A phenylalanine on a loop is the only one of its kind at this site on the STAS/SEC14 domain-containing protein from Sphingomonadales. The binder facing it is a 63-residue minibinder that approaches with two helices.

The target sequence is: MEQLERTQEIRTDRAHSELHFTIGGFWTLETMRKFLDELAKAATPFIKARETFSALGDLRHFVPQDRETADAIRQSLLLAQTNGLTRFAVVSESSLVRMQYRRITSGLDVEFFDTPSDAEEWLRTARAP

The starting binder is: SPTESDREHAKRQGREIIARYVKALREGDSASARYYLDAAFYLMGDEFGVPLDEVRRAVREAQ

All structures and binding effects here are computed predictions, and none comes from an experiment. Each mutant is compared with the reference, the best design so far, beginning with the starting binder.

Binder Glu16, in the first helix, lies against target Met1 and Leu4. Would swapping the reference for the E16A mutant improve the design?

Yes, a large improvement is predicted, and the mutant becomes the reference. Ala16 keeps the contact with Leu4, while binder Asp46 gains a salt bridge to target Arg67. Alanine favors a helix and puts no charge beside the leucine, which may explain the gain.

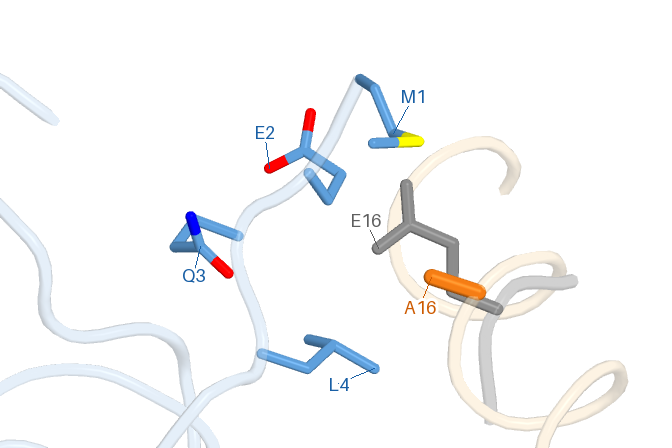
E16A beside target Met1 and Leu4, with the old side chain in gray, the new one in orange and target residues in blue. Only one of the repeated predictions is pictured each time, with dashes for its possible hydrogen bonds; a bond that most other predictions lack is treated as absent in the text.

Binder His9 hydrogen-bonds to target Glu2 and touches Leu96. In the second helix, binder Tyr35 rests on target Phe26, Thr28 and Asp66, hydrogen-bonding to Asp66 and the Trp27 backbone, while binder Phe48 covers target Pro64, Leu96 and Met99. How does H9Y+Y35F+F48G change affinity?

It lowers predicted affinity sharply, and the reference stays. The mutant cannot be placed reliably on the target, so its contacts are unknown. Glycine may leave a hydrophobic patch uncovered, but this mutant cannot separate the three changes.

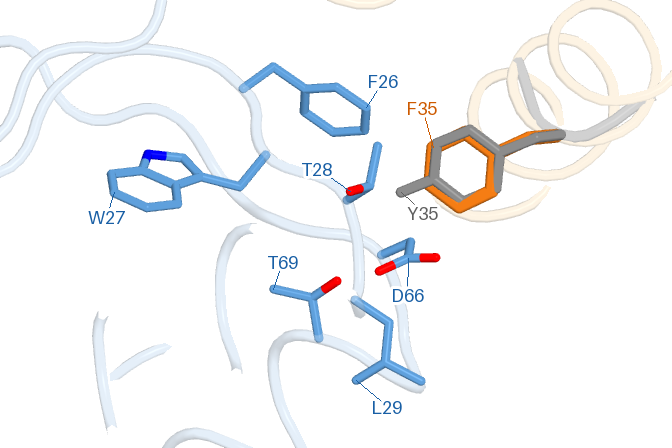
Y35F overlaid on the reference pose, near target Phe26, Trp27, Thr28 and Asp66.

Binder Tyr35 meets target Phe26 and Thr28, and its hydroxyl bonds to Asp66 and the Trp27 backbone. Does the mutant carrying Y35F alone lose affinity?

No, it is predicted to gain affinity, and Y35F is carried forward. Phe35 gives up both hydrogen bonds but still contacts target Phe26, Thr28 and Asp66. A hydroxyl must shed water to enter an interface, and here its bonds may not repay that cost.

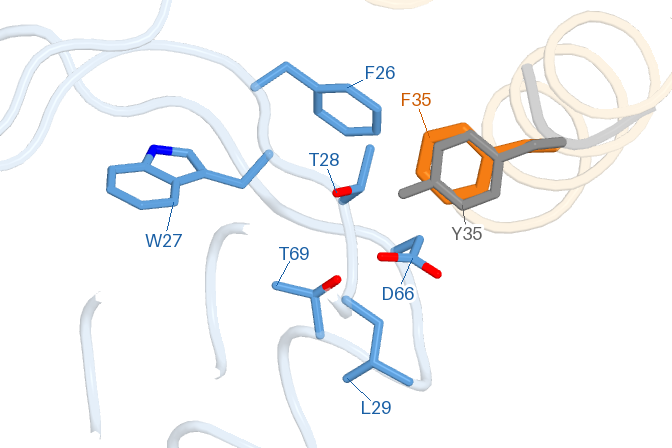
Y35F among target Phe26, Trp27, Thr28 and Asp66.

Binder Phe35 now spans target Phe26, Thr28 and Asp66. Would F35L improve on the reference?

No, it is a predicted setback, so phenylalanine stays. Leu35 reaches only Thr28. Hydrophobicity alone seems insufficient, as a flat ring covers surface that the shorter, branched side chain misses.

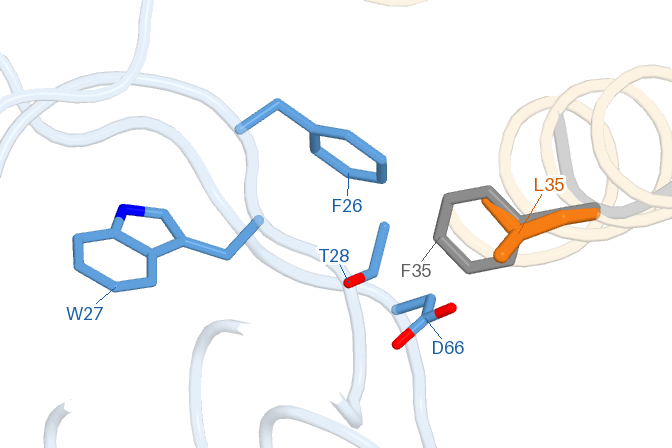
F35L beside target Phe26, Thr28 and Asp66.

In the reference, binder Ala16 touches target Glu2 and Leu4, binder Phe35 touches target Phe26, Thr28 and Asp66, and binder Phe48 touches target Pro64, Leu96 and Met99. How does A16M+F35W+F48K change affinity?

Computed affinity falls steeply, and none of the changes is kept. No dependable binding arrangement emerges. Lysine would bring a charge onto a nonpolar patch, and the two larger residues might crowd their neighbors, but the blame cannot be assigned.

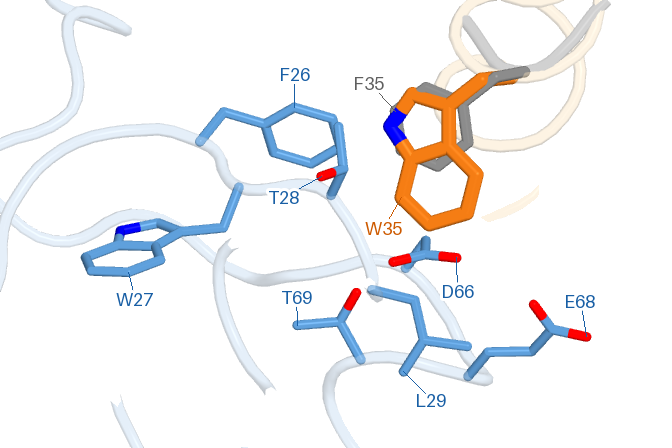
F35W overlaid on the reference pose, near target Phe26, Thr28 and Asp66.

Along the binder's second helix, Tyr36 leans on target Phe26, Leu43 on target Phe26, Pro64 and Gln65, and Phe48 on target Pro64, Leu96 and Met99. Does Y36R+L43F+F48E lose affinity?

Yes, a great deal of predicted affinity is lost, and the reference stands. The mutant's position is too uncertain to read contacts from. Two new charges facing hydrophobic surface are a plausible cause, though the added bulk at binder position 43 could also contribute.

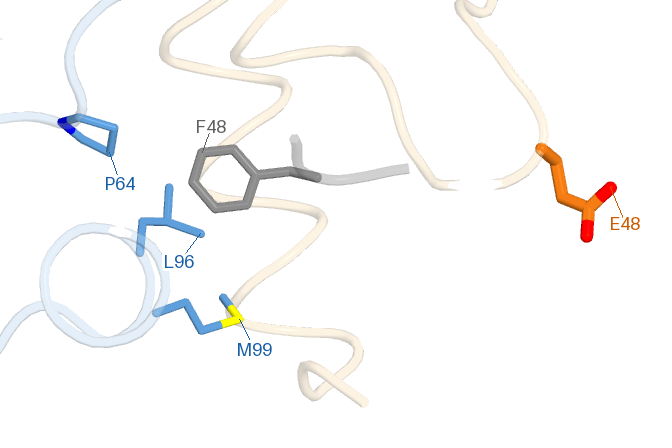
F48E overlaid on the reference pose, near target Pro64, Leu96 and Met99.

Binder Tyr42, also in the second helix, lies along target Asp66 and Arg67. Would swapping in Y42R give a better binder?

No, the prediction is a severe setback, and the change is dropped. There is no trustworthy structure for this complex. Arginine might seem a partner for Asp66, but it probably faces repulsion from Arg67 and gives up the ring's packing surface.

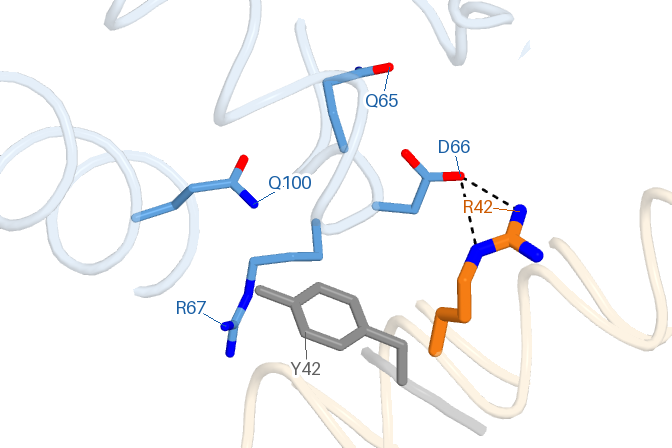
Y42R with target Gln65, Asp66, Arg67 and Gln100.

Binder Tyr36 rests against target Phe26. How does Y36D change affinity?

It is expected to lower affinity greatly, so Tyr36 remains. The mutant finds no well-defined placement. Aspartate is short, charged and costly to strip of water, making it a likely mismatch for an aromatic neighbor. The earlier mutant containing Y36R fits this reading, though it carries other changes too.

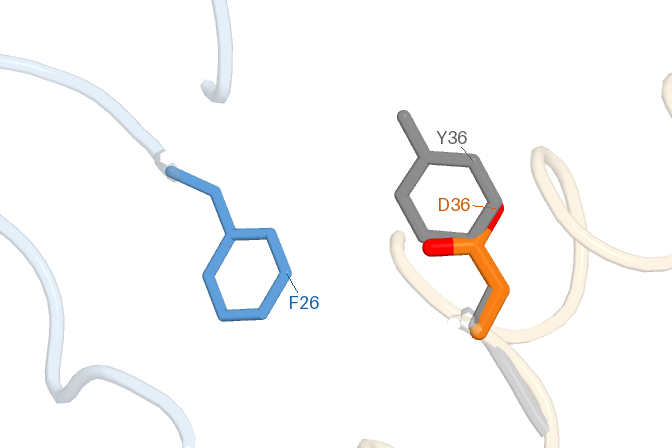
Y36D overlaid on the reference pose, beside target Phe26.

Binder Gln13, in the first helix, touches target Glu2, Val63 and Pro64 and hydrogen-bonds to the Pro64 backbone. Binder Tyr42 meets target Asp66 and Arg67, and binder Leu43 meets target Phe26, Pro64 and Gln65. Does Q13I+Y42F+L43I lose affinity?

No, modelled affinity rises, and all three changes enter the reference. Ile13 retains Glu2 and Pro64 without the hydrogen bond, Phe42 retains Asp66 and Arg67, and Ile43 retains Pro64 and Gln65. Since contacts are only lost, they do not explain the gain. A less polar face may be easier to bury, but no single change can take the credit.

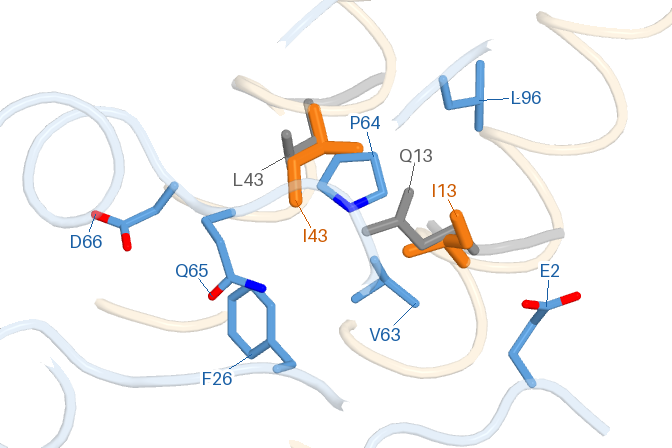
Q13I+L43I around target Glu2, Phe26, Val63, Pro64 and Gln65.

Binder His9, in the first helix, now contacts only target Leu96. Would H9Y improve on the reference?

No, it is a large predicted setback, and histidine stays. Tyr9 touches both target Glu2 and Leu96, but binder Asp6 loses its contact with target Met99. The larger ring may nudge this end of the helix out of place. H9Y could therefore also account for some of the loss predicted for H9Y+Y35F+F48G.

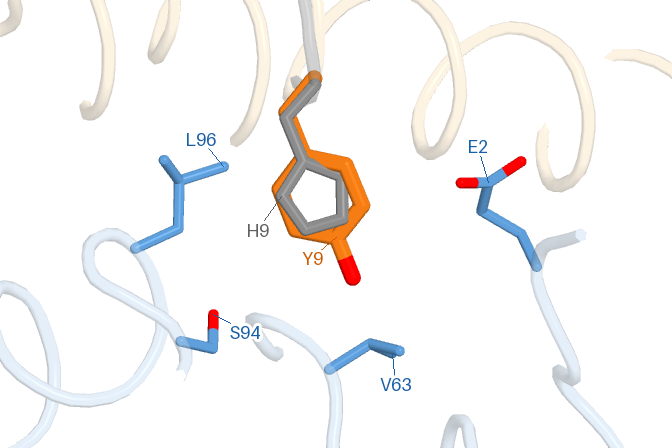
H9Y among target Glu2, Val63, Ser94 and Leu96.

Along the binder's first helix, Ala10 grazes target Leu96, Ile13 meets target Glu2 and Pro64, and Ala16 meets target Leu4. How does A10S+I13M+A16T change affinity?

Predicted affinity drops far below that of the reference, which is retained. The binder sits differently, and none of the three new residues holds a consistent target contact. Serine and threonine favor helices less than alanine does and may unsettle this one, although their effects cannot be separated from methionine's.

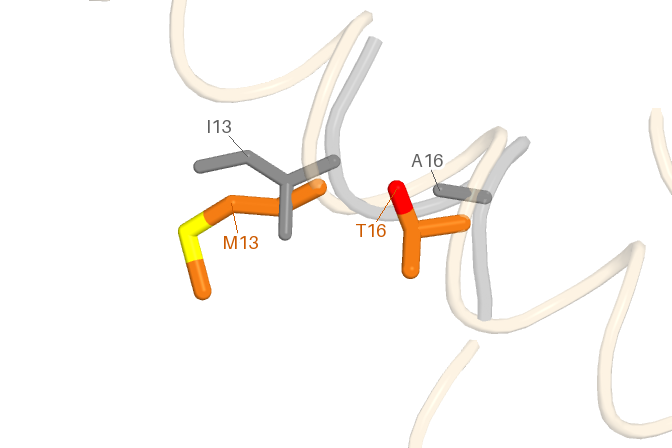
I13M+A16T, with the reference overlaid on the mutant's pose.

Binder Asp6, early in the first helix, hydrogen-bonds to target Ser95 and lies against Leu96 and Met99. Does D6L lose affinity?

Yes, affinity is lost in the prediction, and Asp6 is kept. Leu6 still meets Leu96 and Met99 but cannot bond to Ser95, and binder Arg12 loses its packing against target Glu2. This hydrogen bond appears to be worth more than extra hydrophobic surface.

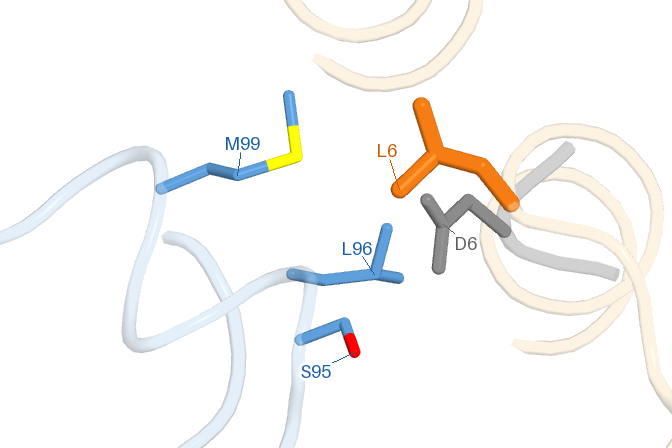
D6L beside target Ser95, Leu96 and Met99.

Binder Arg20, further along the same helix, lies against target Leu4 and hydrogen-bonds to its backbone. Would swapping in R20I improve the design?

No, it is predicted to be a lateral move, so the reference stays. Ile20 only brushes Leu4 and makes no hydrogen bond to it. Water may satisfy that backbone about as well as arginine does.

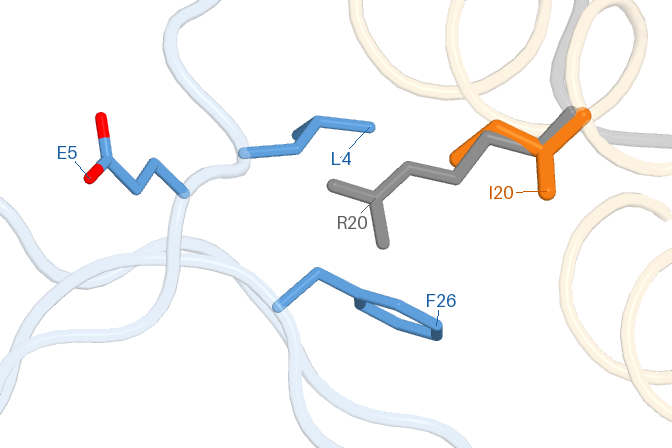
R20I near target Leu4, Glu5 and Phe26.

Binder Glu47, in the second helix, hydrogen-bonds to target Gln100 and forms a salt bridge with Arg103. How does E47H change affinity?

It is predicted to lower it, and the change is set aside. His47 touches both residues but makes neither polar interaction, while binder Ile43 gains a contact with target Phe26. That packing apparently cannot replace a negative charge opposite Arg103.

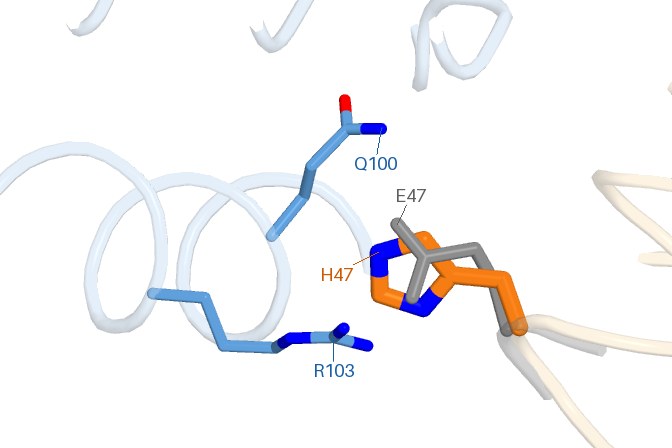
E47H facing target Gln100 and Arg103.

Binder Arg12, in the first helix, lies against target Glu2 and forms a salt bridge with it. Does R12Y lose affinity?

No, computed affinity is about preserved, and the reference is unchanged. Tyr12 contacts target Gln3 instead, and binder Ile13 loses touch with target Glu2 and Pro64. The salt bridge may be worth little because it involves the target's chain end, where residues are often mobile and well hydrated.

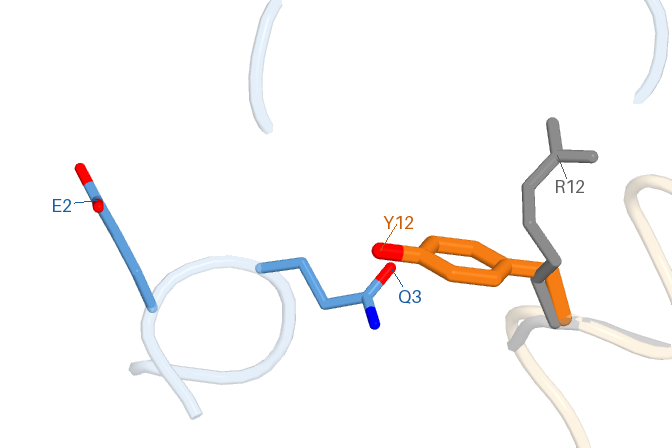
R12Y beside target Glu2 and Gln3.

Binder Arg12 offers a positive charge to target Glu2. Would reversing that charge with R12D improve on the reference?

No, the prediction is another lateral move, and Arg12 stays. Asp12 scarcely reaches Glu2. That even a like charge is tolerated supports the inference that this salt bridge contributes little.

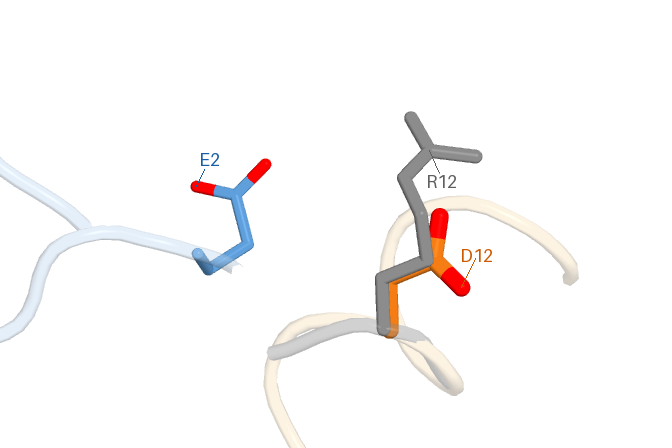
R12D beside target Glu2.

The best design in the series is Q13I+E16A+Y35F+Y42F+L43I. It is predicted to bind far better than the starting binder, and its interface is modelled with confidence.

Its sequence is: SPTESDREHAKRIGRAIIARYVKALREGDSASARFYLDAAFFIMGDEFGVPLDEVRRAVREAQ

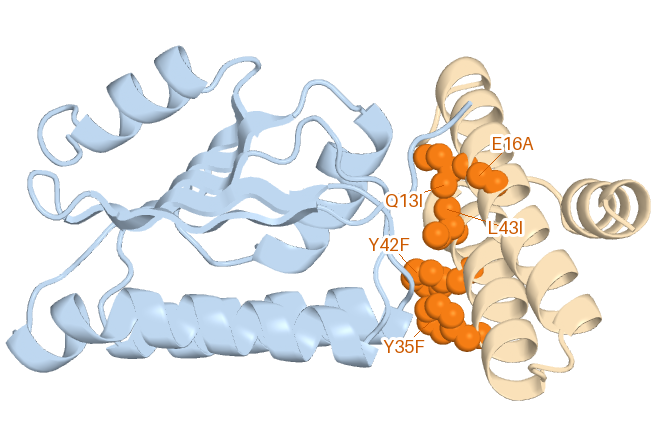
The whole final complex, with the target in pale blue, the binder in pale orange and the side chains that differ from the start as orange spheres.

The predictions favor a largely nonpolar face against the target's loops. Binder Ile17, Phe35, Tyr36 and Ala39 surround target Phe26. Position 35 does better with phenylalanine than with tyrosine or leucine, and position 36 much better with tyrosine than with aspartate. Binder position 42 favors an aromatic ring over arginine beside target Asp66 and Arg67, and position 16 favors alanine over glutamate beside target Leu4. Binder Ile13 and Ile43 flank target Pro64, though they are supported only as a set with Phe42. Binder Phe48 covers target Pro64, Leu96 and Met99 and looks worth keeping, although it is never changed alone.

Against the target's helices, the predictions favor specific polar partners: binder Asp6 for target Ser95, and binder Glu47 for target Gln100 and Arg103. Binder positions 12 and 20 tolerate the replacements tried. What the predictions disfavor is removing either of those two acids, enlarging binder His9 to tyrosine, or trading the binder's interface rings for charged side chains.